Scientist: The target is isoprenyl transferase from Bacillales: MPALFKGFGRSQRASAAAVEQVEQPALDVKPRHIGLIMDGNGRWAQKRGLPRIAGHHAGMLAMKEAIRACDDFGIECVTLYAFSTENWKRPAAEVDYLMRLPEQFFRSEIDELVRRNVRVRFIGDTERLPAHTQETVRRAIQRTQHNTGMIVNFALNYGGRMEIVAAMERYAREVMEGRATVGQLTEATCDRYLDTAGLPPLDLVIRTSGEIRLSNFLLWQAAYAELWFTDVLWPDFTRDDLYQAICDYAKRKRRFGAIE

The starting nanobody, numbered sequentially like the target, is: DVQLVESGGGLVQPGGSLRLSCAYSGSVDSIQEYDWYRQAPGKERELVAGIFAGSTYYADSTNYADSVKGRFTISRDSAKNTVYLQMNSLKPEDTAVYYCNASVIEDLYFIEYWGQGTQVTVSS

A model of the two together, with the target as the first chain:
């Protein structure tokens, strides 16, 4: 190559390109199962003077991107707090609207989830949902049930306290039917009776919107999970925010990992 | 496609009342929210009141900007395909062009329809 570029040489300091490069390091320590409490859609819309459904729409787009990011980062399972048992207290027209959102989401996204080898799963009392919502749930499971990649687990009409009660009742019924005995329910075996049976242990719970509490989300499962809270409202939650939460998880594990 | 036509604006004295109407037509069965906005001269458009469209089994659900709570009431008559804004105890700062908006989420697209607006003037 001719001498012209020799004359332009790097007479200056270190390369500007090297100074401006920011790379996300490979994630060698990462959670297997992440729980997301996707809070702040309403507040996001209110602050912008937008309709309430604009906040829900922006939240659905953020959820789509968070699922993609979890898959890209090699996360094994993500559980999304999509509709809590306490959400029935909202005005009835809003609840009716929220019950239609799963149809909108899966009509748009199911083909990509299938292409990504994602397996869709649900927890919560889905049998009390409207019939059209139940059909959406069944179709999402059927379309993805043979996939072997990341599990996307939707908590729909879910509450952690109700899950624990249901687990207790399930164990009690097995005892009455002669399939278990008193004393067989232990801390070690309780997981088998929960809706999350068969999923990787919950390692990290992320909550947006500045609140610092679990709000009945995965109460048993979160006993040893790292908790990560941010003031960011859910529609503003990005891939970079998720990456930062995972990095903070890794830092906490390296600091304490020798004692496990 | 959805069309929205506002009416009922006019001049009113402080403390007075007006009722705005928004007649909607077209593919309205999918509309999920109707809203009233207002825009005062030199100001940005702001949300005033909204109503989630209820089904046969659920009543409509309403919300309001803090500046109008207790004075304004949004309502919907689905038989007449009309959304109303009842404005009581009007103040000079309520002077604006009022716009009707209808919105829907369809396959993750947020779609809005706007009326042309109706002028409300609160003046002695």
């Amino acid at each position: 190559m001719p001498a012209l570029f020799k004359g332009f040489g790097r007479s200056q300091r270190a390369s500007a390109a090297a100074v401006e490069q920011v790379e996300q390091p490979a994630l060698d320590v990462k959670p297997r199962h992440i729980g997301l409490i996707m809070d702040g859609n309403g507040r996001w819309a209110q602050k912008r003077g937008l309709p309430r459904i604009a906040g829900h729409h922006a939240g659905m787009l953020a959820m789509k991107e968070a699922i993609r990011a979890c898959d890209d980062f090699g996360i094994e399972c993500v559980t999304l707090y999509a509709f809590s048992t306490e959400n029935w207290k909202r005005p009835a027209a809003e609840v009716d609207y929220l019950m239609r959102l799963p149809e909108q989401f899966f009509r748009s996204e199911i083909d990509e989830l299938v292409r990504r080898n994602v397996r869709v799963r649900f927890i919560g009392d889905t049998e009390r949902l409207p019939a059209h919502t139940q059909e959406t749930v069944r179709r999402a499971i059927q379309r993805t049930q043979h996939n072997t990649g990341m599990i996307v687990n939707f908590a729909l009409n879910y509450g952690g306290r109700m899950e624990i009660v249901a687990a207790m009742e399930r164990y009690a019924r097995e005892v009455m039917e002669g399939r278990a005995t008193v004393g067989q329910l232990t801390e070690a075996t309780c997981d088998r009776y929960l809706d999350t049976a068969g999923l990787p242990p919950l390692d990290l719970v992320i909550r947006t919107s500045g609140e610092i509490r679990l709000s009945n989300f995965l109460l048993w499962q979160a006993a040893y999970a790292e908790l990560w809270f941010t003031d960011v409202l859910w529609p503003d939650f990005t891939r970079d925010d998720l990456y930062q939460a995972i990095c903070d998880y890794a830092k906490r594990k390296r600091r304490f990992g020798a004692i496990e | 496609d959805v069309q929205l036509v506002e009416s009922g604006g006019g001049l009113v004295q402080p403390g007075g009342s007006l009722r705005l109407s928004c007649a909607y037509s077209g593919s309205v069965d999918s509309i999920q929210e109707y809203d009233w906005y207002r825009q005062a001269p030199g100001k940005e458009r702001e949300l005033v009141a909204g109503i989630f469209a209820g089904s046969t089994y659920y009543a409509d659900s309403t919300n309001y900007a803090d500046s109008v709570k207790g004075r304004f009431t949004i309502s919907r008559d689905s038989a007449k395909n009309t959304v109303y804004l009842q404005m009581n105890s009007l103040k000079p700062e309520d002077t604006a062009v009022y716009y009707c908006n209808a919105s829907v989420i369809e396959d993750l697209y947020f779609i809005e329809y706007w009326g042309q607006g109706t002028q409300v003037t609160v003046s002695s």

All structures and effects here come from computer predictions, with no experimental confirmation.

What does Y to R at binder position 58, in CDR2, do?

Colleague: Predicted binding is weaker. Tyrosine lies against the target's A92 and D96, while arginine reaches only A92. Losing the ring's contact may matter in this setting, though that is an inference.

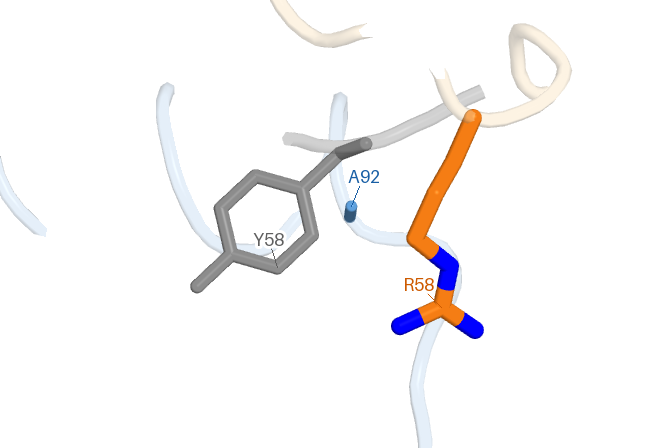
Y to R at position 58 near target A92, with the old side chain gray, the new one orange and target residues blue. Each close-up shows one of several predicted models, with close polar atoms joined by dashes; the text follows the consensus of the predictions, so the two can differ.

Scientist: And V to T at position 28, in CDR1?

Colleague: Predicted binding is essentially unchanged, so the starting design stays. Neither residue touches the target consistently, which may be why swapping a methyl for a hydroxyl matters little.

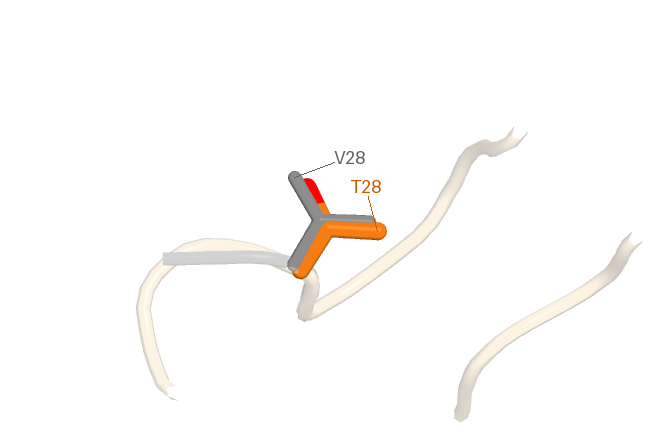
V to T at position 28, with no target residue close enough to draw.

Scientist: What about F to V at position 52, in CDR2, with L to H at position 108, in CDR3?

Colleague: That variant has much weaker predicted binding and no reliable placement on the target. The binder's F52 had rested against target R52, I53, E94 and Y97, and its L108 against target M60, L61, F105, S108 and E109. Valine is shorter and histidine more polar, so either could disrupt nonpolar packing.

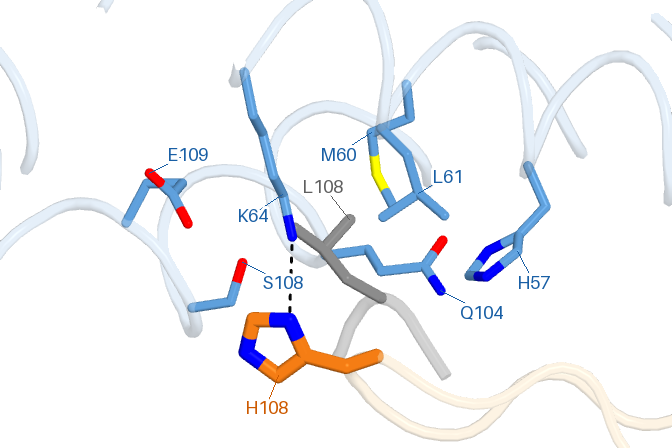
L to H at position 108, with target H57, M60, L61 and K64 among the residues shown.

Scientist: How does E to D at position 106, in CDR3, fare?

Colleague: Predicted binding is far weaker, and the complex becomes uncertain. The glutamate only grazes target Q104, and aspartate keeps its charge while being one carbon shorter. The contacts don't explain so large an effect.

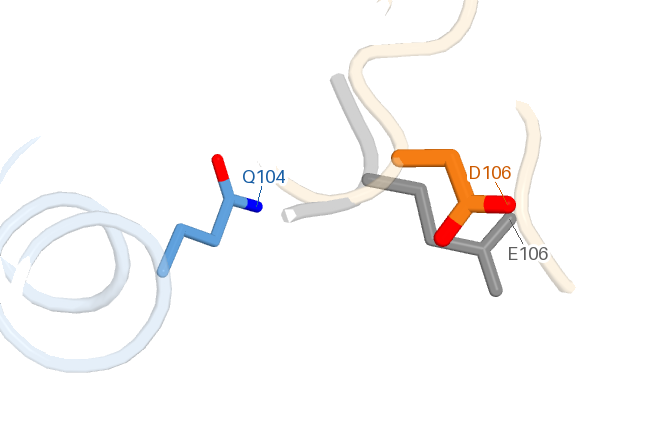
E to D at position 106 beside target Q104.

Scientist: Take D to G at position 107 with Y to D at position 109, both in CDR3.

Colleague: Predicted binding is stronger, making this the best design so far. Glycine gives up aspartate's salt bridge to target R107 but keeps the backbone hydrogen bond to target Q104. Position 109 only brushes target H57, before and after. Elsewhere, the binder's L108 gains contact with target K64, and its Q32 with target I53. A more flexible loop may settle better, but neither mutation can be credited alone.

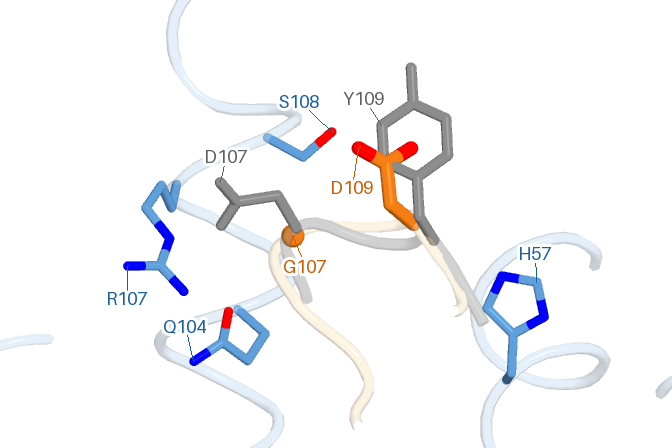
D to G at position 107 and Y to D at position 109, with target H57, Q104, R107 and S108.

Scientist: With those carried forward, what does I to V at position 105, in CDR3, do?

Colleague: It gives weaker predicted binding. Isoleucine touches target I53, H57 and M60, and the shorter valine no longer reaches M60. Valine's backbone gains a hydrogen bond to target Q104, but the binder's G107 loses its own. The extra carbon probably helps fill this largely nonpolar site.

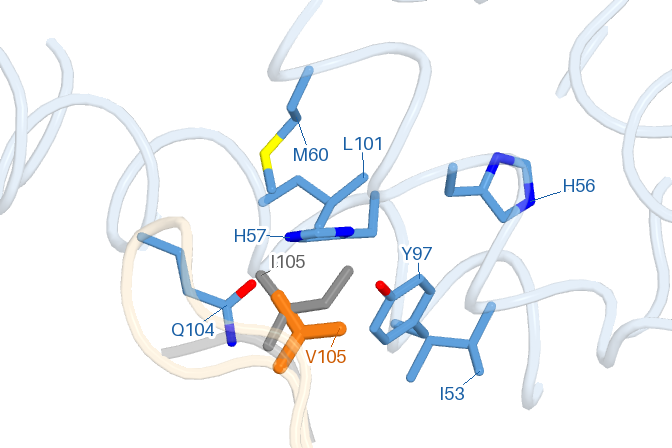
I to V at position 105, with target I53, H57, M60 and Q104 among the residues shown.

Scientist: Suppose we pair Q to D at position 32, in CDR1, with L to F at position 108.

Colleague: Predicted binding is much weaker, with no dependable arrangement of the two proteins. The binder's Q32 had lain against target I53 and Y97, where a charge may be unwelcome. Phenylalanine may also be too bulky for leucine's place by target M60 and L61. Either could be responsible.

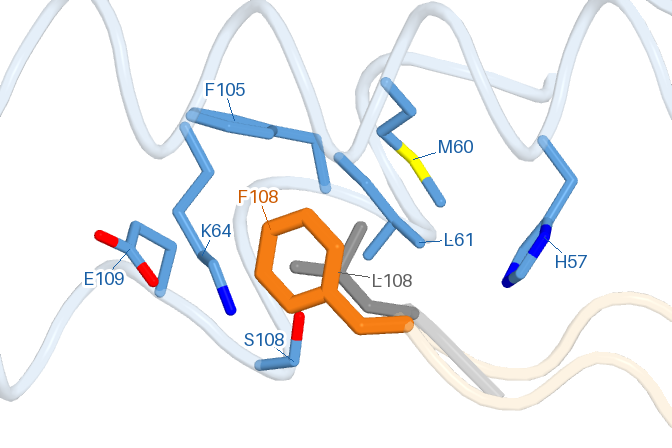
L to F at position 108, with target M60, L61, K64 and F105 among the residues shown.

Scientist: And L to S at position 108 by itself?

Colleague: The variant is far weaker in predicted binding. Serine keeps the backbone hydrogen bond to target H57 but loses leucine's packing against target M60, L61, K64, S108 and E109. Since this mutation stands alone, it points to leucine's side chain as an anchor, probably by covering nonpolar surface that a small polar residue cannot.

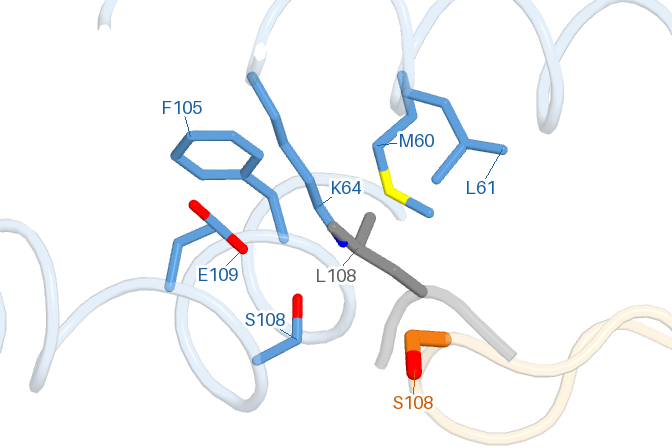
L to S at position 108, facing target M60, L61, K64, F105, S108 and E109.

Scientist: What happens with E to W at position 33, in CDR1, plus Y to Q at position 58?

Colleague: Much weaker binding is predicted, and the nanobody's position is unresolved. Its E33 had touched target I53 and hydrogen bonded to that residue's backbone, while its Y58 touched target A92. A bulky tryptophan cannot accept hydrogen bonds as glutamate does, which is a plausible cause, but the two mutations aren't separated.

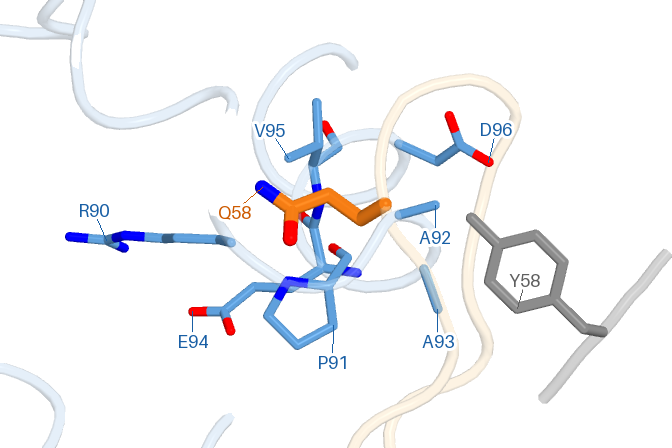
Y to Q at position 58, with target residues R90 through D96.

Scientist: How about Y to G at position 57, in CDR2?

Colleague: Predicted binding comes out stronger, and this becomes the best design so far. Neither residue makes lasting contact with the target, but the binder's framework residue N63 gains a hydrogen bond to target R52. The effect seems indirect, perhaps because glycine lets the loop rearrange.

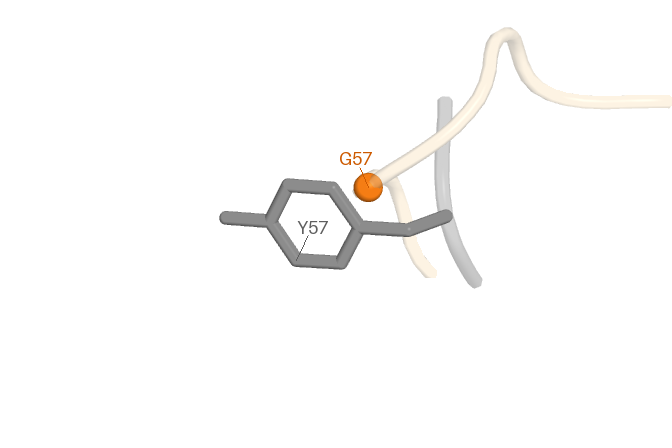
Y to G at position 57, with no target residue near enough to show.

Scientist: On that design, what do F to L at position 52 and Y to D at position 58 do?

Colleague: Together they give stronger predicted binding, so both enter the best design so far. Leucine keeps phenylalanine's contacts with target R52 and E94 and trades Y97 for A93. Aspartate loses tyrosine's contacts with target A92 and D96, so that packing is not essential. The backbones of target R52 and binder D60 now take part in new hydrogen bonding: binder E33 bonds to the former, and the latter to R52, while binder S61 and N63 lose their bonds to it. This rearrangement may help, but which mutation drives it is unclear.

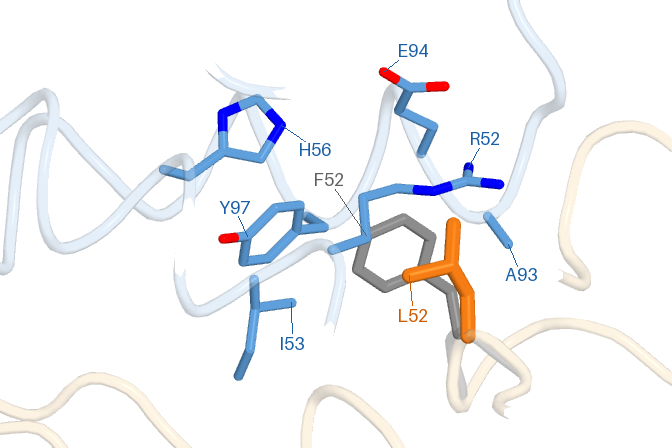
F to L at position 52, with target R52, I53, H56, A93, E94 and Y97.

Scientist: Consider G to L at position 107 with F to V at position 110, in CDR3.

Colleague: Predicted binding is far weaker, and no convincing complex emerges. The binder's F110 had covered target I53, A54 and H57, a surface valine may be too small to span. Leucine could also constrain the loop where glycine's backbone bonds to target Q104. The blame can't be divided.

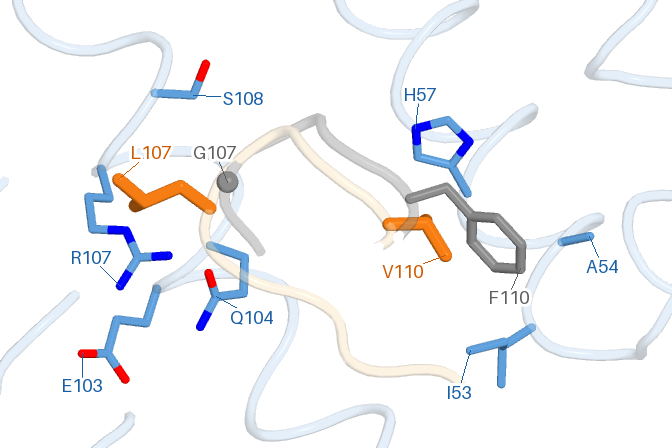
G to L at position 107 and F to V at position 110, with target I53, A54, H57 and Q104 among the residues shown.

Scientist: And D back to Y at position 58, with F to D at position 110?

Colleague: This pair leaves predicted binding much weaker and the placement uncertain. The binder's D58 had no stable contact, and earlier designs tolerated tyrosine there. The likelier cause is replacing the ring against target I53, A54 and H57 with a small charged group, though that mutation isn't isolated.

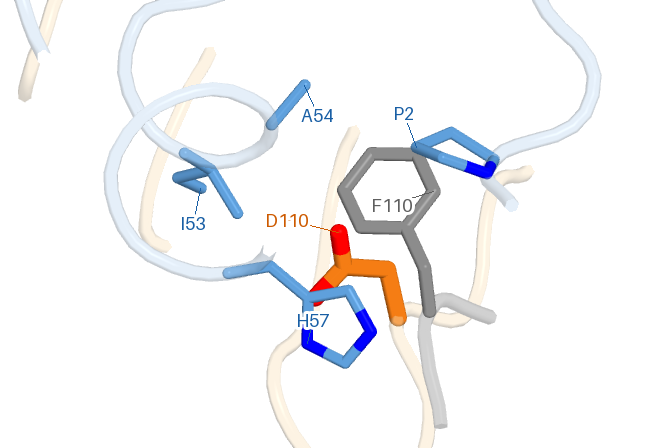
F to D at position 110, with target P2, I53, A54 and H57.

Scientist: What of S to D at position 55, in CDR2, with G to N at position 107?

Colleague: The result is weaker predicted binding. Where serine just skimmed target A93, aspartate forms a salt bridge to target R100. Asparagine keeps the backbone bond to target Q104 and adds a hydrogen bond to target R107. But the nanobody shifts, and its L108 loses contact with target K64. The new polar bonds may come at the expense of overall fit.

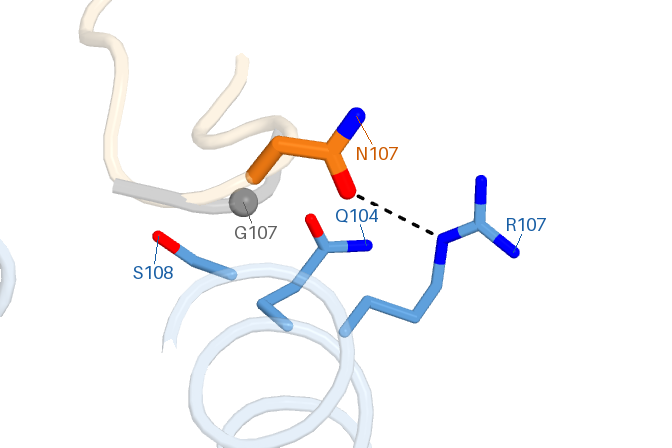
G to N at position 107, with target Q104, R107 and S108.

Scientist: Which design is best overall?

Colleague: The one with L52, G57, D58, G107 and D109. Its modelled interface is confident, and its predicted binding is much stronger than at the start: DVQLVESGGGLVQPGGSLRLSCAYSGSVDSIQEYDWYRQAPGKERELVAGILAGSTGDADSTNYADSVKGRFTISRDSAKNTVYLQMNSLKPEDTAVYYCNASVIEGLDFIEYWGQGTQVTVSS

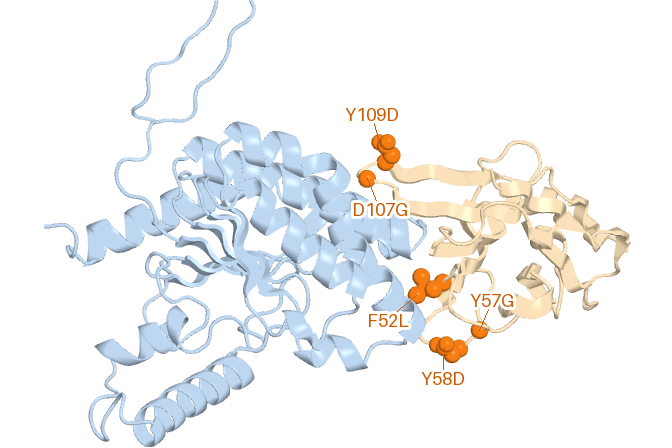
The whole final complex, with the target pale blue, the binder pale orange and side chains that differ from the start as orange spheres.

Scientist: So what does this target want from a binder?

Colleague: The predictions favor nonpolar CDR3 side chains against its helices: isoleucine at 105 by target I53, H57 and M60, leucine at 108 by target M60, L61 and F105, and probably phenylalanine at 110 over target I53, A54 and H57. They also favor glutamate at 106, which forms a salt bridge to target R107 in the final design.

Around that core, binder Q32 rests on target I53 and Y97, binder E33 bonds to the backbone of target R52 and I53, and binder L52 meets target R52, A93 and E94. Glycine is favored at binder position 57, as are the pairs G107 with D109 and L52 with D58.

Avoid shortening the side chains at 105 and 106 or putting a small polar residue at 108, and be wary of replacing the ring at 110. An added salt bridge is no guarantee of stronger predicted binding.